Q: The target is a TfoX N-terminal domain-containing protein from Planctomycetota.

Its sequence is: MPYDEQLASRVRGLLQRRRGITEKKMFGGIAFLHHGNMVVGVSRDRLMVRVGLDAYEEALQEENVREFDFTGRPMRGWVVVEEPGLVHFEAVKDWTDRAFKFVQTLPKT

The starting antibody Fv is: VH: QVQLVQSGAEVKKPGASVKVSCKGSGYTIENDYIHWVRQAPGQRLEWIGEIDTGDSKTKYNQKFKGRVTLTVDISASTAYMELSSLRSEDTAVYYCARESPITFPFLIDIWGQGTLVTVSS VL: DVVMTQSPLSLPVTPGEPASISCRSSQSLLNRIGMTLLNWYLQKPGQSPQLLIYGVSDRASGVPDRFSGSGSGTDFTLKISRVEAEDVGVYYCMQDLQAPWTFGQGTKVEIK

The two are predicted to dock like this:
Amino acid sequence: MPYDEQLASRVRGLLQRRRGITEKKMFGGIAFLHHGNMVVGVSRDRLMVRVGLDAYEEALQEENVREFDFTGRPMRGWVVVEEPGLVHFEAVKDWTDRAFKFVQTLPKT
Amino acid sequence: QVQLVQSGAEVKKPGASVKVSCKGSGYTIENDYIHWVRQAPGQRLEWIGEIDTGDSKTKYNQKFKGRVTLTVDISASTAYMELSSLRSEDTAVYYCARESPITFPFLIDIWGQGTLVTVSS
Amino acid sequence: DVVMTQSPLSLPVTPGEPASISCRSSQSLLNRIGMTLLNWYLQKPGQSPQLLIYGVSDRASGVPDRFSGSGSGTDFTLKISRVEAEDVGVYYCMQDLQAPWTFGQGTKVEIK
Repeated sequence: MPYDEQLASRVRGLLQRRRGITEKKMFGGIAFLHHGNMVVGVSRDRLMVRVGLDAYEEALQEENVREFDFTGRPMRGWVVVEEPGLVHFEAVKDWTDRAFKFVQTLPKT
Repeated sequence: QVQLVQSGAEVKKPGASVKVSCKGSGYTIENDYIHWVRQAPGQRLEWIGEIDTGDSKTKYNQKFKGRVTLTVDISASTAYMELSSLRSEDTAVYYCARESPITFPFLIDIWGQGTLVTVSS
Repeated sequence: DVVMTQSPLSLPVTPGEPASISCRSSQSLLNRIGMTLLNWYLQKPGQSPQLLIYGVSDRASGVPDRFSGSGSGTDFTLKISRVEAEDVGVYYCMQDLQAPWTFGQGTKVEIK
């Protein structure tokens, strides 16, 4: 499944200067990891965002945000932001920054 | 390193029950899904069910028609599968396997060594 | 239930030569967020299954690059570019889109 290369490029630009960032293609999309912990991923025109358990329910209340329904059940602490919520660079930046802030609290892998 | 260690082989008569344990080694079983899968001699792998170790919610393959019960004891870092009303066709190796819902890509990636359950008259 | 069908069921190979295994699902394995949930496991003689490939084509950690997966929709293929002696065992495709999770019949790869 191809991913939106323009969206991936925006995410890459937002994360490129941070230490410990790597990229990995998975499931036909692309994942951005910090010290082995996934921060965000791009699949088609969607952004998968790791917000963590504490921020999860509040993030789900935002427009254009859905559960990350991977195997027929929601993955708690993860949300999917649909394309209308990603039209503006500042929205992509906000989601990426929120995910990175959370992931920085995790042990390295 | 991180392993799932299962209880030893069992021999049972038809109609009996068996309870197989699956202990986390090198980590504590919490906030995981623990899956149970069996393999009868010469047969394909067959999914039995899963338990969310965080809230003990379960999902079962309907093939087992209420004969299976999955439980977890967090303090012992151990998951259990109990299969009742055993039949000869339940003779199989029973595996537990871990799926981590917090470590992408959310895979069933670590398997126990297997427990042979033999059902014979 | 999603039925997974493999072919061939037995695959004798000469070391150094390629091997190819097909898997077909009875329905699409695409989830609601655009990921295809088709995995490949290897069960070596006397061992538990081990994950080789997830998401059609992504290698699990530590899996050599001679293993590759491909496919879409309902048709999937596992390829081993050059079979080595340690590759013998039974290969299973598996879907985790929809419970019950189901496996193919297995393909026994052995050295001839």

All structures and binding effects here are computed, and none has been tested by experiment.

Numbering each chain sequentially, with H: for heavy, L: for light and no prefix for the target, what does L:D96→G do?

A: It is predicted to diminish binding sharply. L:D96, in CDR-L3, only grazes target T71, and the glycine variant yields no reliable model of the complex. So faint a contact does not explain the loss, though glycine may leave the loop too flexible. The starting design remains the running best.

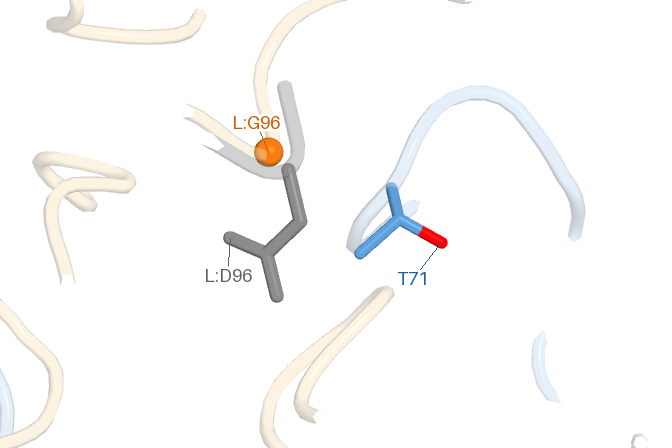
L:D96→G near target T71, overlaid on the earlier design's pose, with the old side chain gray, the new one orange and the target blue. Only one of the repeated predictions is pictured each time, with dashes for its possible hydrogen bonds; the text counts only contacts that most of the models share.

Q: What about H:F104→V + L:M35→Y?

A: This pair is also predicted to diminish binding greatly, and is dropped. H:F104 in CDR-H3 rests against target M26, F27, M38, F68 and W78, while L:M35 in CDR-L1 meets F27, M48, F68 and F70. The variant cannot be placed with confidence. Valine may underfill this hydrophobic patch and tyrosine may fit it poorly, but their effects cannot be separated.

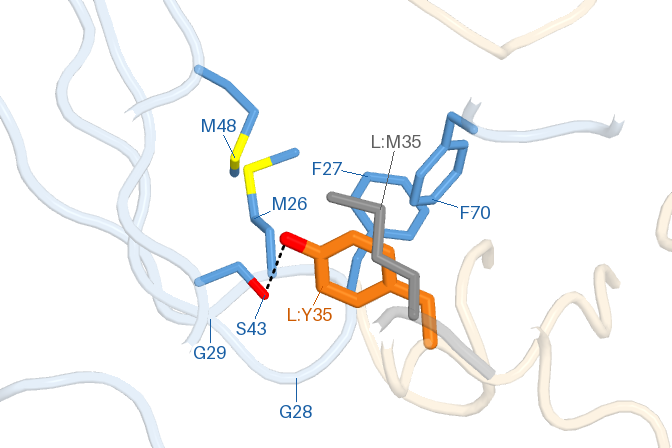
L:M35→Y among target residues including F27, M48 and F70.

Q: How does H:P101→A fare?

A: Alanine is predicted to boost binding, giving a new running best. The CDR-H3 proline brushes target M75 and W78, and alanine brushes only M75. Nearby, H:F104 gains contact with F70, although L:I33 loses a backbone hydrogen bond to R46 and L:R32 approaches the like-charged R66. Removing the rigid proline may let the loop settle better into the hydrophobic patch.

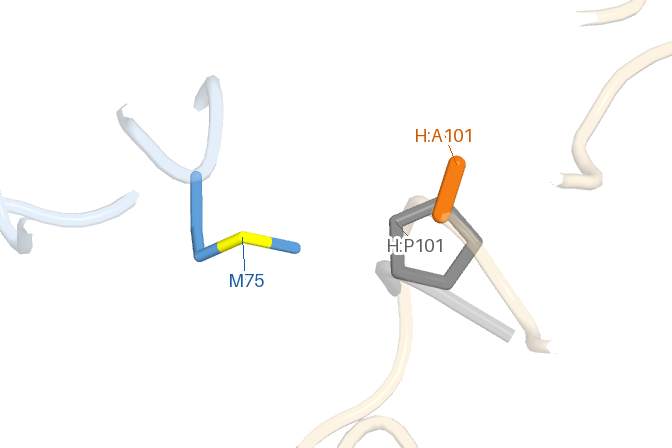
H:P101→A beside target M75.

Q: And H:Y33→K + L:R32→K?

A: Together they are predicted to diminish binding severely, so neither is kept. H:Y33 in CDR-H1 lies against target R73. Lysine still touches it but brings positive charges together. In CDR-L1, L:K32 preserves the arginine's salt bridge to D69, while losing the packing there and the proximity to R66. The backbone hydrogen bond of L:I33 also shifts from S43 to R46. Repulsion at R73 is a plausible cause, though neither replacement is isolated.

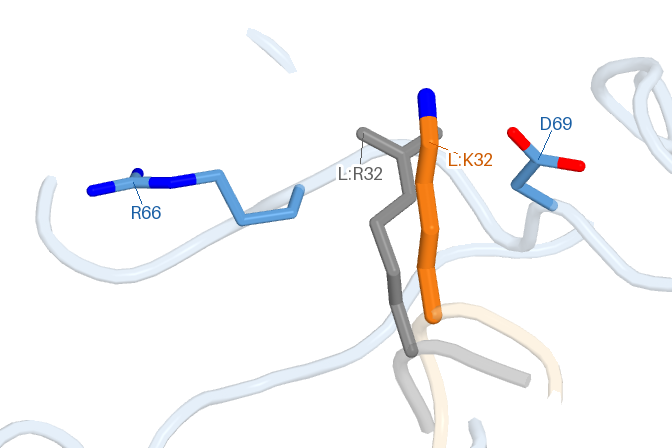
L:R32→K with target R66 and D69.

Q: What happens with L:M35→F?

A: Binding is predicted to diminish, and methionine stays. Phenylalanine keeps the contacts with target F27, M48, F68 and F70 and adds S43, but neighboring L:L37 loses touch with F27. A flexible side chain may suit this space better than a rigid ring.

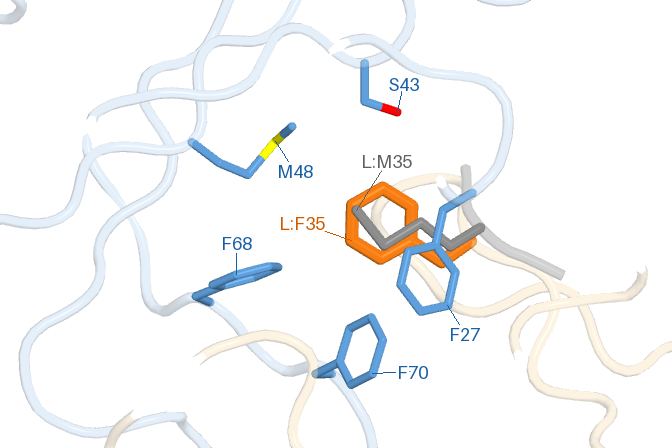
L:M35→F amid target F27, S43, M48, F68 and F70.

Q: What does L:D96→M do?

A: It leaves predicted binding about the same, so the running best stands. Methionine sits against target T71, which aspartate hardly reaches, and H:I102 gains a backbone hydrogen bond to W78. Set beside the glycine variant, this suggests that having a side chain here matters more than having a charge.

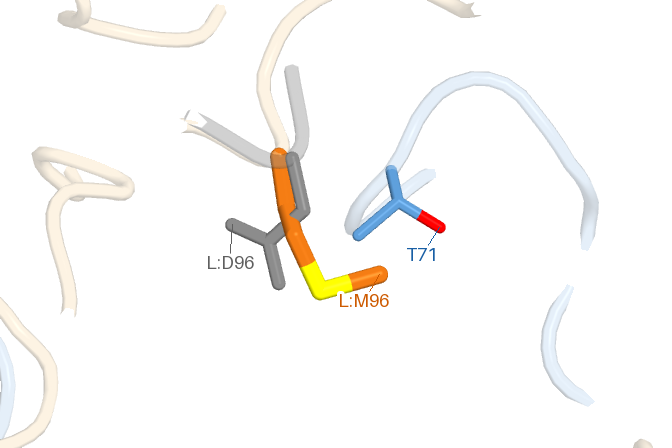
L:D96→M next to target T71.

Q: How about H:Y33→D?

A: This replacement is predicted to diminish binding steeply, and is discarded. Tyrosine leans on target R73, whereas the aspartate variant has no dependable bound structure. An acid might seem a natural partner for arginine, but variants with either charge here fare badly. The ring's broad surface is probably what suits R73.

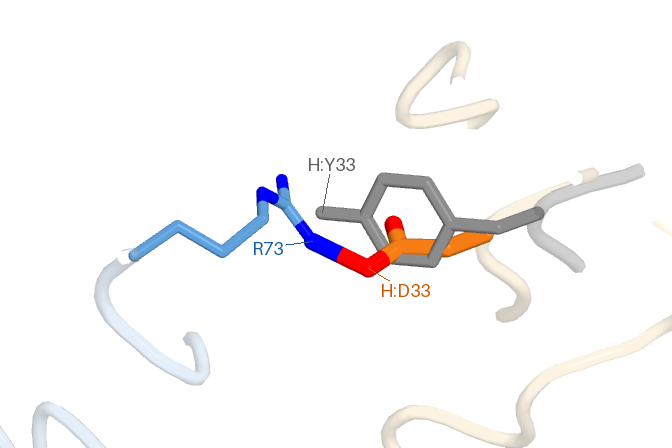
H:Y33→D near target R73.

Q: What comes of L:I33→D + L:M35→Y?

A: The pair is predicted to diminish binding heavily, and the running best is unchanged. In CDR-L1, L:D33 keeps the backbone hydrogen bond to target S43 but trades isoleucine's contact with F68 for salt bridges to R46 and R66, close to the negative D69. L:Y35 retains methionine's partners and adds S43. Elsewhere, hydrogen bonds form to P74 and W78. Lost hydrophobic packing, repulsion or the bulky ring could outweigh these gains, but the variant cannot tell us which.

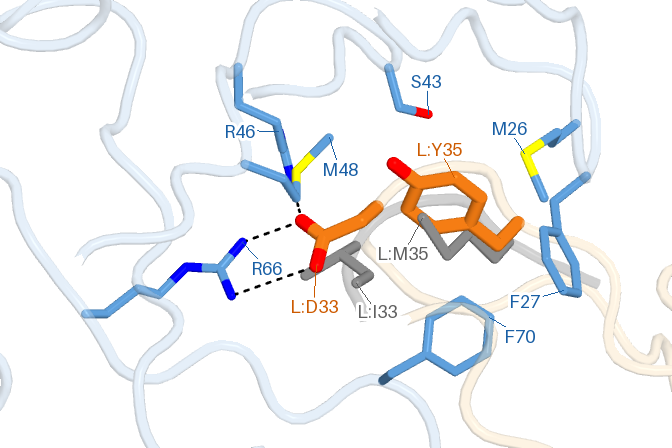
L:I33→D + L:M35→Y with target residues including F27, S43, R46, R66 and F70.

Q: And L:G34→D?

A: It is predicted to boost binding, and joins H:A101 in the running best. This CDR-L1 glycine only skims target F27, S43, R44 and R46. Aspartate rests against R44 and forms salt bridges with both R44 and R46. Pairing with these arginines appears to more than offset the loss of contact between L:M35 and F68.

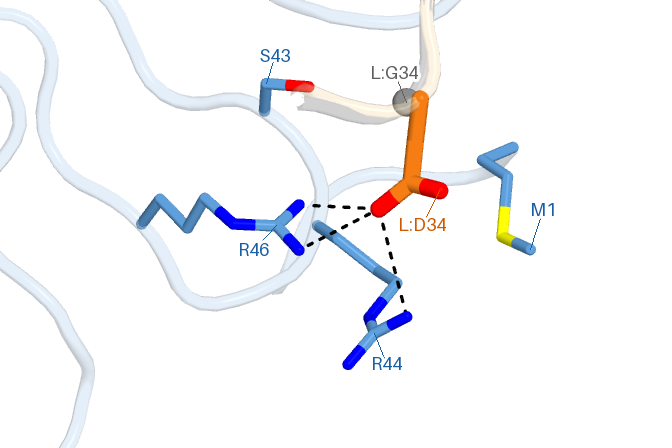
L:G34→D with target M1, S43, R44 and R46.

Q: What is the effect of H:E99→Q + H:F106→S?

A: These CDR-H3 replacements are predicted to boost binding, and both carry forward. H:Q99 exchanges glutamate's salt bridge with target R73 for hydrogen bonds to T71 and R73. H:S106 keeps phenylalanine's contacts with F70 and M75 but gives up W78. Meanwhile L:I33 regains its backbone hydrogen bond to R46, L:M35 returns to F68, and L:D96 settles against T71. The smaller residue may allow a closer fit, and glutamine may suit the target loop, but the credit belongs to the pair.

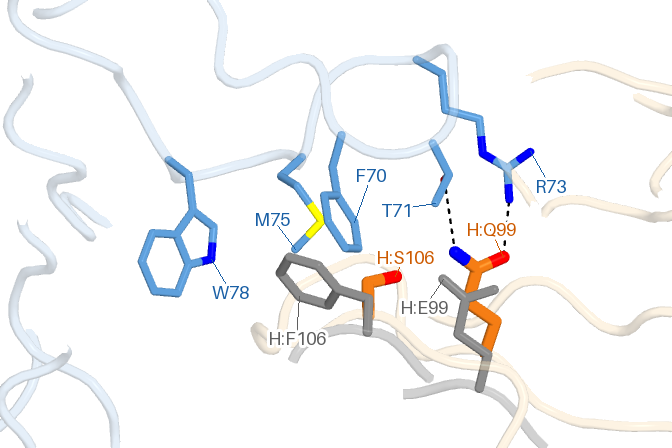
H:E99→Q + H:F106→S with target F70, T71, R73, M75 and W78.

Q: From there, what does H:S106→M do?

A: Methionine is predicted to diminish binding sharply, so serine stays. Both touch target F70 and M75, but T71 now loses its hydrogen bond with H:Q99 and its packing with L:D96 and L:W101. The longer side chain may nudge that target loop away, consistent with the sparser T71 contacts in the designs carrying H:F106.

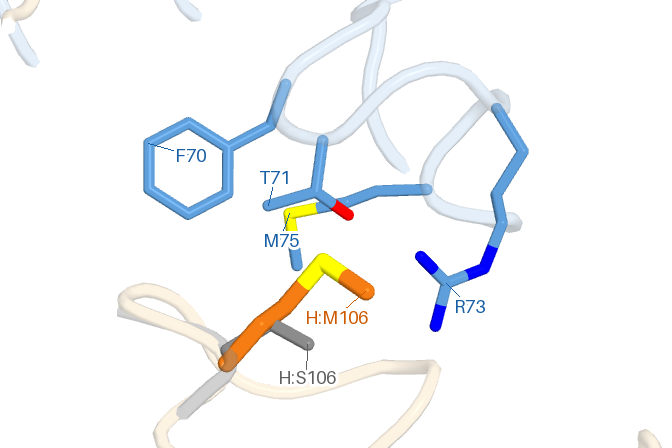
H:S106→M near target F70, T71, R73 and M75.

Q: How does L:T36→V compare?

A: Predicted binding is essentially unchanged, and threonine is retained. Either residue at this CDR-L1 position makes only glancing contact with target F27, so the hydroxyl seems to matter little.

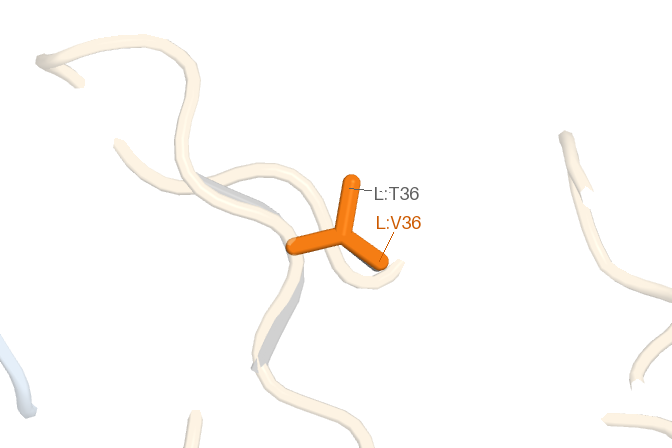
L:T36→V, with no target residue close enough to be drawn.

Q: What about L:L37→Y?

A: It is predicted to diminish binding greatly, and leucine remains. Tyrosine preserves this CDR-L1 residue's contacts with target F70 and T71 and adds a hydrogen bond to the T71 backbone. However, L:N31 loses its hydrogen bond to the F70 backbone, and H:P105 comes away from F27. The larger ring probably disturbs more than its new bond repays.

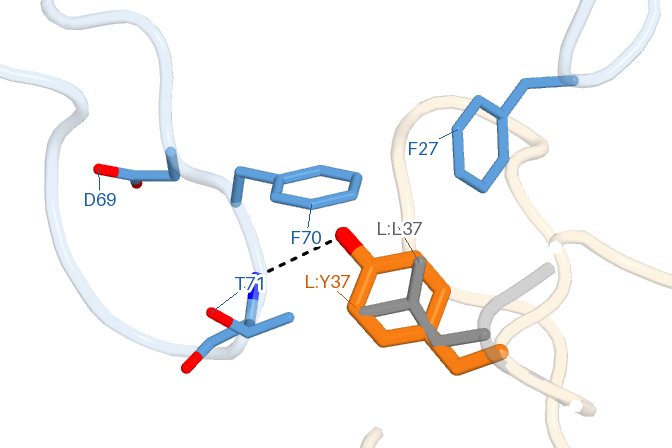
L:L37→Y with target F27, D69, F70 and T71.

Q: And H:E50→D + H:A101→E?

A: The pair is predicted to leave binding much as it is, and is not adopted. H:D50 in CDR-H2 maintains glutamate's salt bridge to target R73. Where H:A101 scarcely reaches M75 and R76, H:E101 forms a salt bridge and a backbone-to-backbone hydrogen bond with R76, and H:N31 also bonds to that arginine. Yet H:D52 loses its own salt bridge to R76, and H:Q99 its hydrogen bond to R73. The gains and losses may simply cancel.

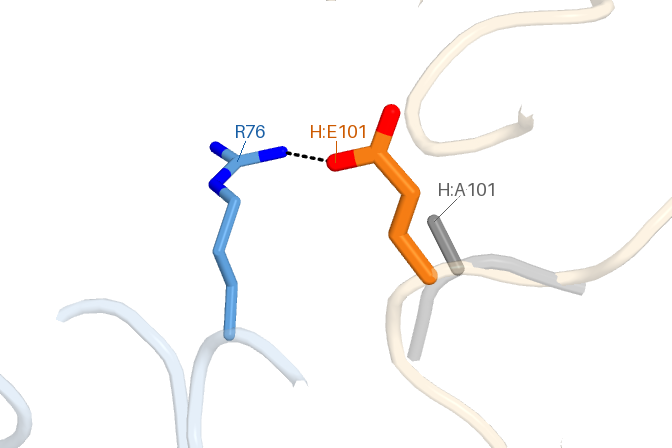
H:A101→E beside target R76.

Q: Which design is best overall?

A: The one carrying H:E99→Q + H:P101→A + H:F106→S + L:G34→D. Together these are predicted to boost binding greatly over the start, and the interface is modeled with confidence.

Its sequence is: VH: QVQLVQSGAEVKKPGASVKVSCKGSGYTIENDYIHWVRQAPGQRLEWIGEIDTGDSKTKYNQKFKGRVTLTVDISASTAYMELSSLRSEDTAVYYCARQSAITFPSLIDIWGQGTLVTVSS VL: DVVMTQSPLSLPVTPGEPASISCRSSQSLLNRIDMTLLNWYLQKPGQSPQLLIYGVSDRASGVPDRFSGSGSGTDFTLKISRVEAEDVGVYYCMQDLQAPWTFGQGTKVEIK

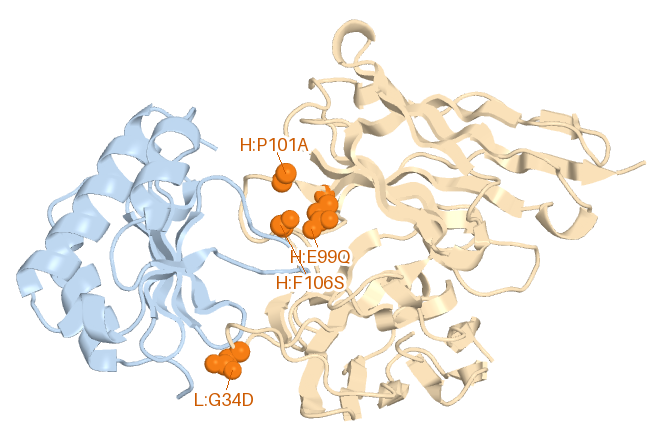
The whole final complex, with the target pale blue, the binder pale orange and side chains that differ from the start as orange spheres.

Q: What does this target want from a binder?

A: The predictions favor hydrophobic cover for the patch around target F27, F68, F70 and W78, supplied by aromatic H:F104, flexible L:M35, and aliphatic L:I33 and L:L37. They also favor partners for the surrounding arginines: acidic L:D34 for R44 and R46, H:D52 for R76, and both the H:Y33 ring and an acid such as H:E50 for R73. In CDR-H3, they prefer H:A101 to proline, and small H:S106 paired with the amide of H:Q99.

They argue against a ring replacing L:M35 or L:L37, methionine replacing H:S106, a charge replacing H:Y33, and glycine replacing L:D96. Extra hydrogen bonds or salt bridges seem to help predicted binding only when the surrounding fit largely survives.